# Shaping an antibody Fv against a Cro/CI family regulator

A phenylalanine projects from a helix of the target, a Cro/CI family transcriptional regulator from Gammaproteobacteria, and the loops of the starting antibody gather around its ring. All structures and outcomes here are computed, so they are plausible but untested by experiment.

Target sequence: MNTKQLKRAIFLAGGQTNLAKQVGLSQPYIWNWLNRDRCVPAEFVIPVCKATDWEVTPNQLRPDIYPNQSDGIPTKKSGKAA

Starting design: VH: QVQLVQSGAEVKKPGSSVKVSCKASGGSISNLLISWVRQAPGQGLEWMGWILSVLDSENYAQKFQGRVIITADESSNTAYMELNSLKSEDTAVYYCAKAYNFDDENLKDSDNFAFDIWGQGTMVTVSS VL: DIVLTQTPLSLPVSLGDQASISCRSSQSLLSANGETRLHWYLQKPGQSPKLLIYKVSNRYSGVPDRFSGSGSGTDFTLKISRVEAEDLGVYFCSQVGKPFRTTFGAGTKLELK

Backbone model:
Amino acid sequence: MNTKQLKRAIFLAGGQTNLAKQVGLSQPYIWNWLNRDRCVPAEFVIPVCKATDWEVTPNQLRPDIYPNQSDGIPTKKSGKAA
Amino acid sequence: QVQLVQSGAEVKKPGSSVKVSCKASGGSISNLLISWVRQAPGQGLEWMGWILSVLDSENYAQKFQGRVIITADESSNTAYMELNSLKSEDTAVYYCAKAYNFDDENLKDSDNFAFDIWGQGTMVTVSS
Amino acid sequence: DIVLTQTPLSLPVSLGDQASISCRSSQSLLSANGETRLHWYLQKPGQSPKLLIYKVSNRYSGVPDRFSGSGSGTDFTLKISRVEAEDLGVYFCSQVGKPFRTTFGAGTKLELK
């Protein structure tokens, strides 16, 4: 998995501790995603994207879960948010 | 220490485009968050947008969305700001400034994103 | 976007005076992590702006201790304890929002009486 988008999400959120606070975790979880797991867990993909004001998309973080560019992004139409 | 050196003054006609360069030394342009800020004569500072090319990231002020293109070229270590459809109101000094220096340790926290290094400015005059 | 209102727009002083410049934000600048990215710049005539104070109260490298910043939430102040000739120019406050979008106050010109 390419960690560039995770690094970008961390950058946009203002750092690992800042991202952790916004998703309800502590900084060591973010460090482990970046350095140990090299991915974002499925249940945190949407919270992470939201922390970036959707500048980073679910497709960019987990294309294996969100295969289309707009998957998981809120719309004004009902029923598509993951 | 990072230094930013900008291209020289330009005189442009309304409706044309300008591309101002900002060459970095003392660091790789790809790791620098470069913002562009302009100042009309006798006026204040107006932020236009930023680029951080190592992360393929950019953002533009709403006022300039669709008219400004900010790019970076790693091979020349140079950032660019292109402003299209020029009007007389675009007459200003254009500055590039560094707001952030990326590395994996900077992903920890507490970055301020203040503009700590500025280019010398580029006067762009738009007149018929 | 966030609007920063600086007062006064012009501040005439004598050398040695204390000077105080206000910056008020249209909304709170307190971020989720408890930080406030409110910065101050000085632009001397014919020069690029230079960073003075970052994150409300932190002096940038080489900035004399006669400069101090304070404030929270929406109200911020830059103080100069004893104005020197090299301090003359235009002072700008700025804020950095999400995603790192910057706005500036209109500036305060510090000038001799």

Numbering is sequential along each chain. Antibody residues are marked heavy or light, and unmarked residues belong to the target. Initially, Phe11 is surrounded by heavy Leu33, Trp50, Leu52, Leu55, Tyr100, Leu107 and Phe113, together with light Phe100. Heavy Asp56 and heavy Asp104 form salt bridges with Lys4 and Lys7, respectively.

## 1. Heavy Phe102 to Tyr, light Ser31 to Asp, light Pro99 to Asn

Before these changes, heavy Phe102 grazes Lys7, light Ser31 has no lasting contact, and light Pro99 brushes Leu12. With all three, the predicted hold on the target tightens, and this design becomes the running best. Light Asn99 rests against Leu12, the other two positions gain nothing, and light Lys98 loses its hydrogen bond to Gln22. The packing may help, but no change is tested alone.

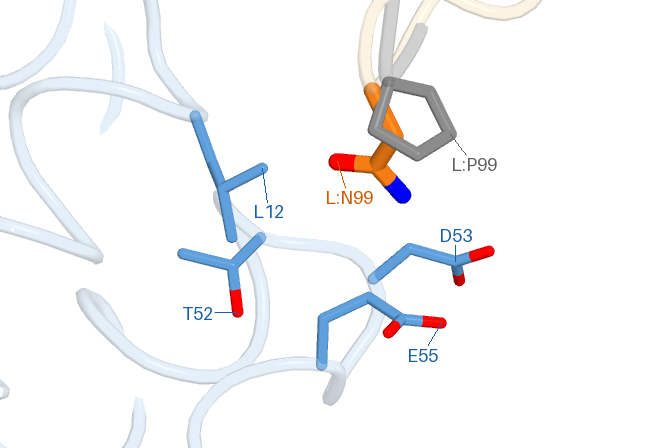
Light Pro99 to Asn near Leu12 and Glu55, with the old side chain gray, the new one orange and target residues blue. The close-ups each come from a single predicted structure, whose polar contacts are dashed; only those that persist from model to model count as bonds in the text.

## 2. Light Asn99 to Leu

Light Asn99 lies against Leu12. Where it becomes Leu, predicted affinity climbs, and the change is kept. The leucine touches both Leu12 and Glu55, and probably suits its nonpolar neighbour better than an amide does.

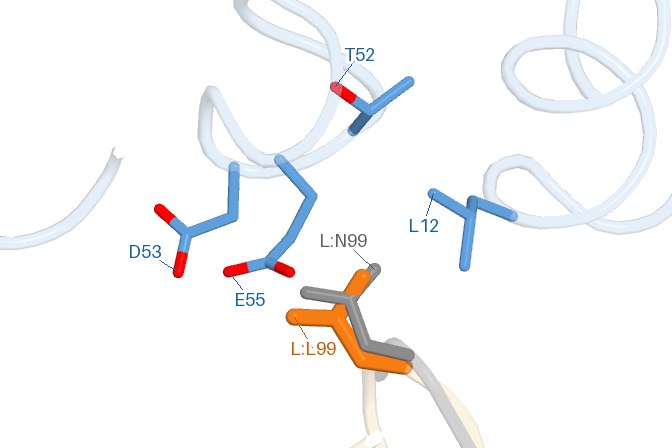
Light Asn99 to Leu beside Leu12, Thr52 and Glu55.

## 3. Heavy Asp109 to Leu

Heavy Asp109 only skims Gly14 and Gly15. According to the prediction, the Leu variant binds worse than the running best, and it is dropped. The leucine reaches Phe11, but heavy Tyr100 leaves that ring, and the Lys7 salt bridge and a backbone bond to Gln16 disappear. The loop seems to rearrange at a cost its new contacts cannot repay.

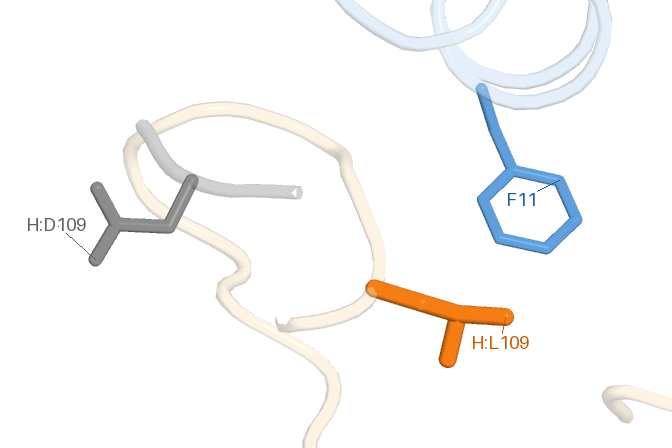
Heavy Asp109 to Leu near Phe11, with the old binder overlaid on the new pose.

## 4. Heavy Asn59 to His, heavy Tyr100 to Asn, heavy Leu107 to Trp

Heavy Asn59 grazes Glu55, and heavy Tyr100 touches Phe11. Heavy Leu107 sits against Lys7, Ile10 and Phe11, with a backbone bond to Gln16. With these changes, the modelled hold loosens, and none is kept. Heavy His59 still grazes Glu55, heavy Asn100 loses contact, and heavy Trp107 retains only Ile10 and Phe11. The lost tyrosine ring or the bulky tryptophan could each be responsible.

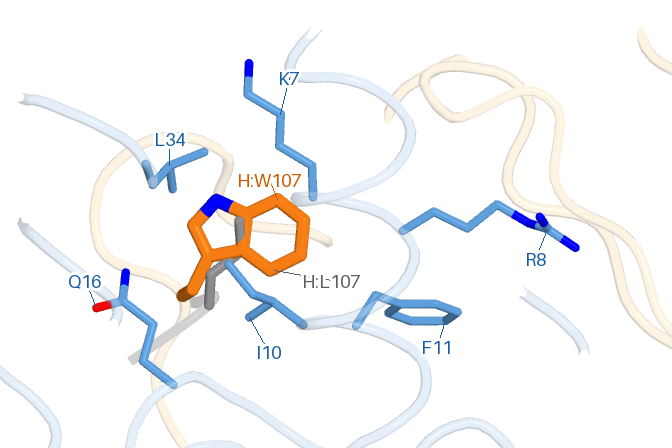
Heavy Leu107 to Trp among Lys7, Ile10, Phe11 and Gln16.

## 5. Light Leu30 to Val

Light Leu30 makes no persistent contact with the target. Where it becomes Val, computed affinity is roughly preserved, and the running best stands. Valine is equally uninvolved, which probably explains the tolerance.

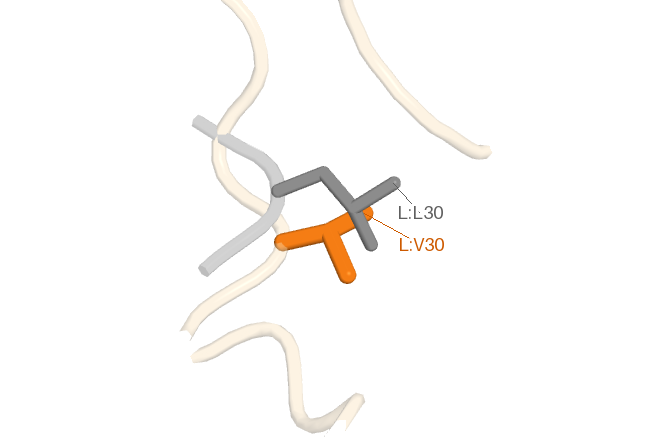
Light Leu30 to Val, with no target residue near enough to draw.

## 6. Heavy Asp103 to Ser

Heavy Asp103, in CDR-H3, has no stable partner on the target. According to the prediction, the Ser variant binds better than the running best, and replaces it. Serine has no partner either, but heavy Lys108 gains backbone-to-backbone hydrogen bonds with Gln16 and Thr17. The benefit appears indirect: removing a charge from an acidic loop may let it settle against the start of that helix.

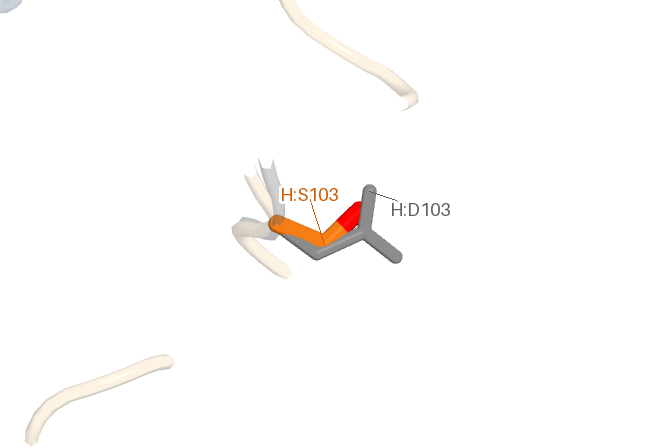
Heavy Asp103 to Ser, with no target residue within drawing range.

## 7. Light Phe100 to Thr

Light Phe100, in CDR-L3, covers Phe11 and Leu12. With Thr here, the predicted hold loosens sharply, so Phe stays. Threonine touches only Phe11, from which heavy Leu55 and heavy Tyr100 withdraw, and the Lys7 salt bridge breaks. New light-chain hydrogen bonds to Asn18 and Gly14 apparently cannot replace the aromatic packing.

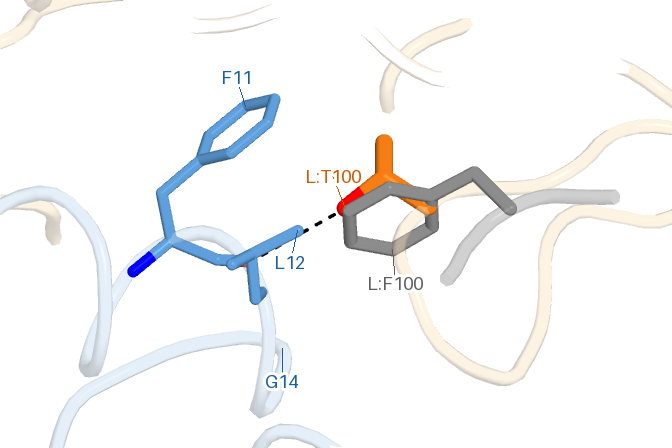
Light Phe100 to Thr beside Phe11, Leu12 and Gly14.

## 8. Heavy Trp50 to Ala

Heavy Trp50, in CDR-H2, also spans Phe11 and Leu12. Where it becomes Ala, expected affinity falls steeply, and the change is discarded. Alanine reaches neither residue, and the backbone pairing of heavy Lys108 is lost too. Removing the indole probably leaves a gap in the hydrophobic core of the interface.

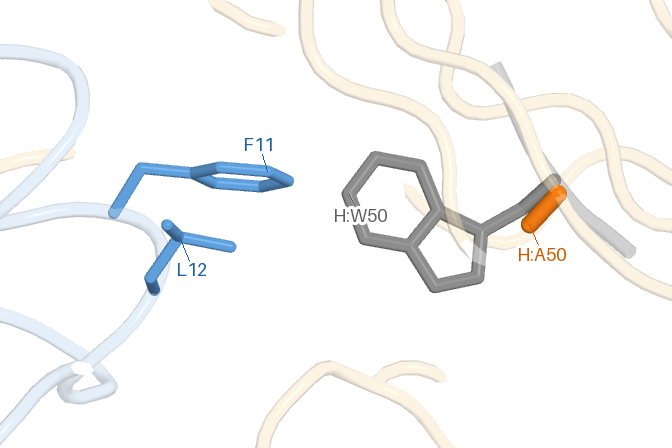
Heavy Trp50 to Ala facing Phe11 and Leu12.

## 9. Light Asn33 to Asp

Light Asn33, in CDR-L1, leans on Asn18. According to the prediction, the Asp variant binds much like the running best, and is not adopted. Aspartate hydrogen-bonds to Asn18 and touches Thr17, while heavy Lys108 loses its backbone pairing. Gains and losses may cancel.

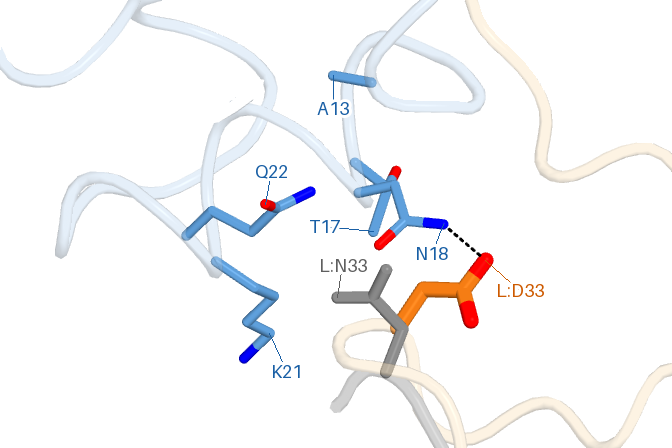
Light Asn33 to Asp near Thr17, Asn18 and Lys21.

## 10. Light Asn33 to Gln

The same neighbour of Asn18 now receives a longer amide. With Gln, the modelled hold is essentially unchanged, and Asn remains. Glutamine keeps the Asn18 contact, suggesting that this edge accepts various polar side chains.

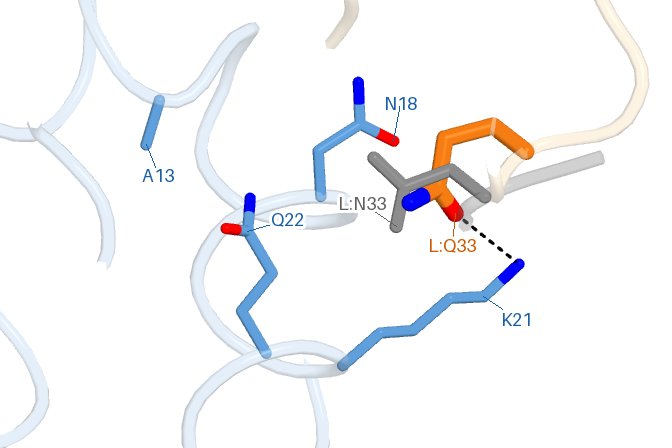
Light Asn33 to Gln near Asn18, Lys21 and Gln22.

## 11. Heavy Leu52 to Val

Heavy Leu52, in CDR-H2, presses against Phe11. Where it becomes Val, predicted affinity drops greatly, so Leu is retained. Valine still touches Phe11, but heavy Tyr100 gives way to heavy Tyr102 at the ring, and the Lys7 salt bridge is lost. The shorter, beta-branched side chain may alter how the helix is seated.

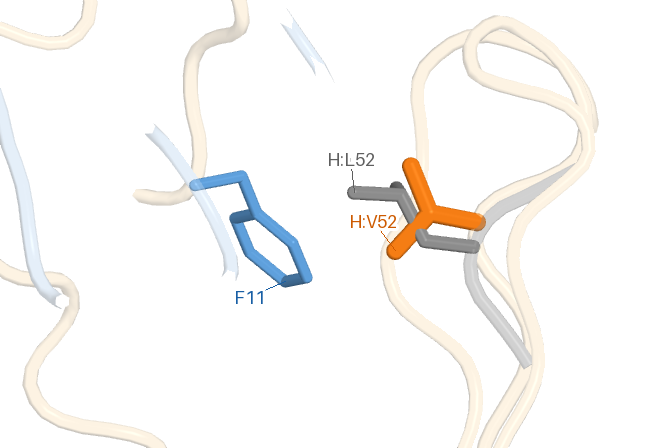
Heavy Leu52 to Val beside Phe11.

## 12. Heavy Asp56 to Glu, heavy Tyr100 to Thr, heavy Asp109 to Ser

Heavy Asp56 pairs with Lys4, heavy Tyr100 touches Phe11, and heavy Asp109 now hydrogen-bonds to Thr17. According to the prediction, this variant binds far worse than the running best, and it is set aside. Heavy Glu56 keeps the salt bridge, but the other two positions disengage, and heavy Lys108 loses its backbone pairing. The CDR-H3 changes are thus the likelier cause, although neither is isolated.

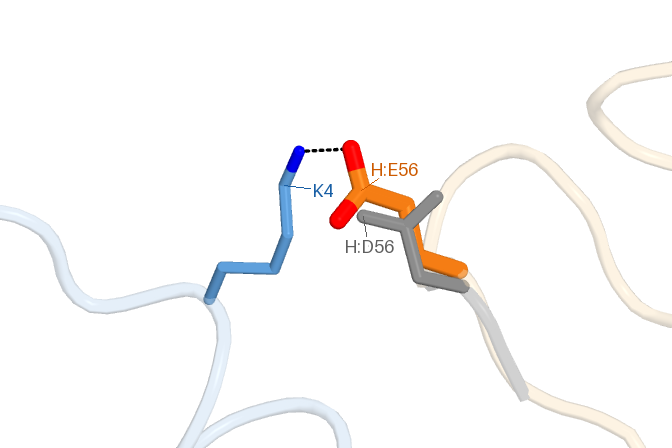
Heavy Asp56 to Glu beside Lys4.

## 13. Light Leu99 to Pro

Light Leu99 at this stage contacts Leu12, Thr52 and Glu55. With the original Pro restored, the computed hold loosens greatly, and Leu stays. Proline keeps only Glu55. Light Lys98 recovers hydrogen bonds to Gln22 and the Ala51 backbone, but these seem worth less than the lost packing.

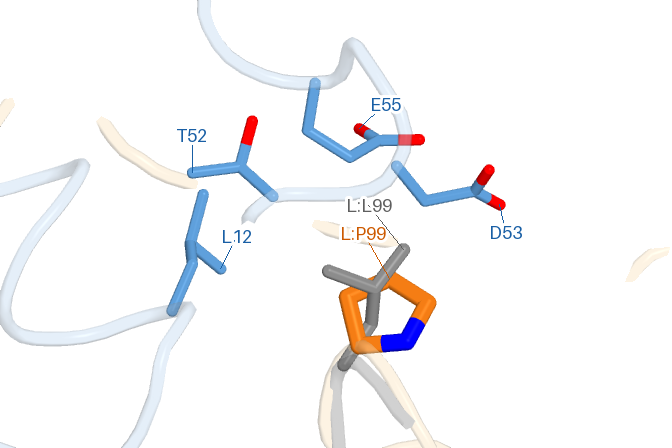
Light Leu99 to Pro near Leu12, Thr52 and Glu55.

## 14. Light Leu99 to Arg

This change places a positive charge where leucine meets Leu12, Thr52 and Glu55. Where it is made, predicted affinity falls a long way, and the running best is unchanged. Arginine forms a salt bridge with Glu55 but gives up Leu12 and Thr52. An ion pair that competes with water is probably a poor exchange for nonpolar contact.

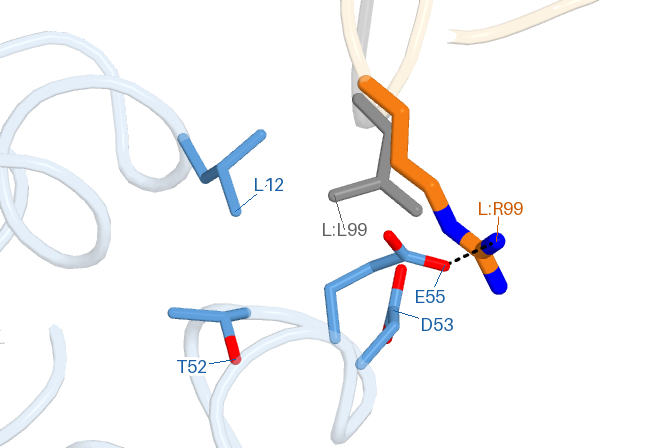
Light Leu99 to Arg near Leu12, Thr52, Asp53 and Glu55.

## 15. Heavy Lys108 to Pro

Heavy Lys108 bonds to Gln16 and Thr17 through its backbone. According to the prediction, the Pro variant binds worse than the running best, and it is rejected. Proline touches Phe11 but loses those bonds, and heavy Leu107 lets go of Phe11 and Gln16. Proline lacks an amide hydrogen and restricts the backbone, either of which could upset the pairing.

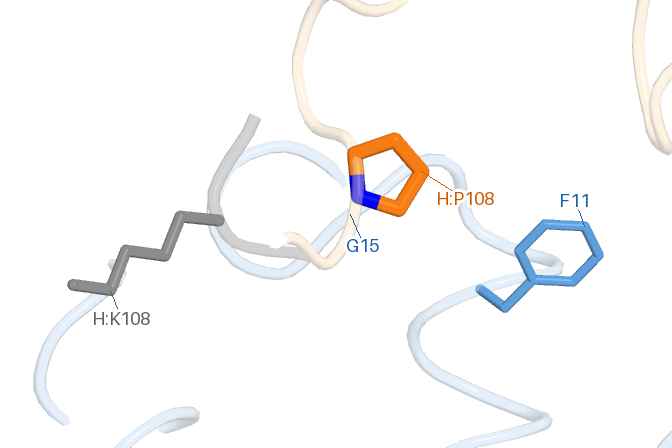
Heavy Lys108 to Pro near Phe11 and Gly15, with the old binder overlaid on the new pose.

## What the target asks of a binder

Design 6 is the best overall, predicted to bind far better than the start through a confidently modelled interface. It carries heavy Phe102 to Tyr, heavy Asp103 to Ser, light Ser31 to Asp and light Pro99 to Leu.

Final design: VH: QVQLVQSGAEVKKPGSSVKVSCKASGGSISNLLISWVRQAPGQGLEWMGWILSVLDSENYAQKFQGRVIITADESSNTAYMELNSLKSEDTAVYYCAKAYNYSDENLKDSDNFAFDIWGQGTMVTVSS VL: DIVLTQTPLSLPVSLGDQASISCRSSQSLLDANGETRLHWYLQKPGQSPKLLIYKVSNRYSGVPDRFSGSGSGTDFTLKISRVEAEDLGVYFCSQVGKLFRTTFGAGTKLELK

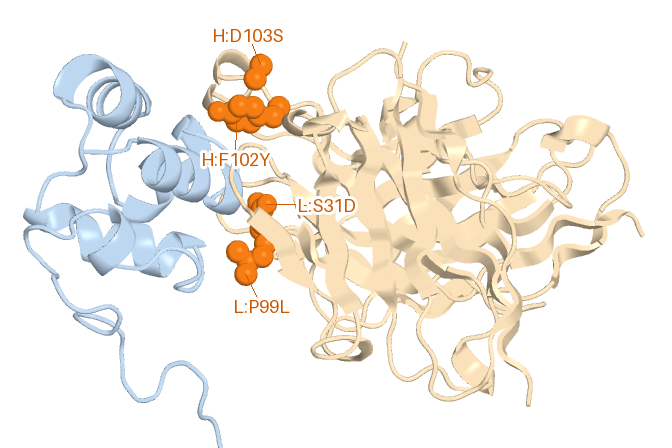
The final complex, with the target pale blue, the binder pale orange and side chains that differ from the start as orange spheres.

The predictions favor a snug hydrophobic enclosure of Phe11 and Leu12, with large aromatics at heavy 50 and light 100, and leucines at heavy 52 and light 99. Heavy Tyr100 and heavy Leu107 probably contribute, though they are changed only in combination. Around this core, the favored design keeps acidic heavy Asp56 and heavy Asp104 opposite Lys4 and Lys7. It also pairs the CDR-H3 backbone with Gln16 and Thr17, apparently helped by serine at heavy 103. Light 30 and light 33 tolerate conservative changes. The models disfavor smaller core side chains, leucine at heavy 109, proline at heavy 108 or light 99, and trading contact with Leu12 for a salt bridge.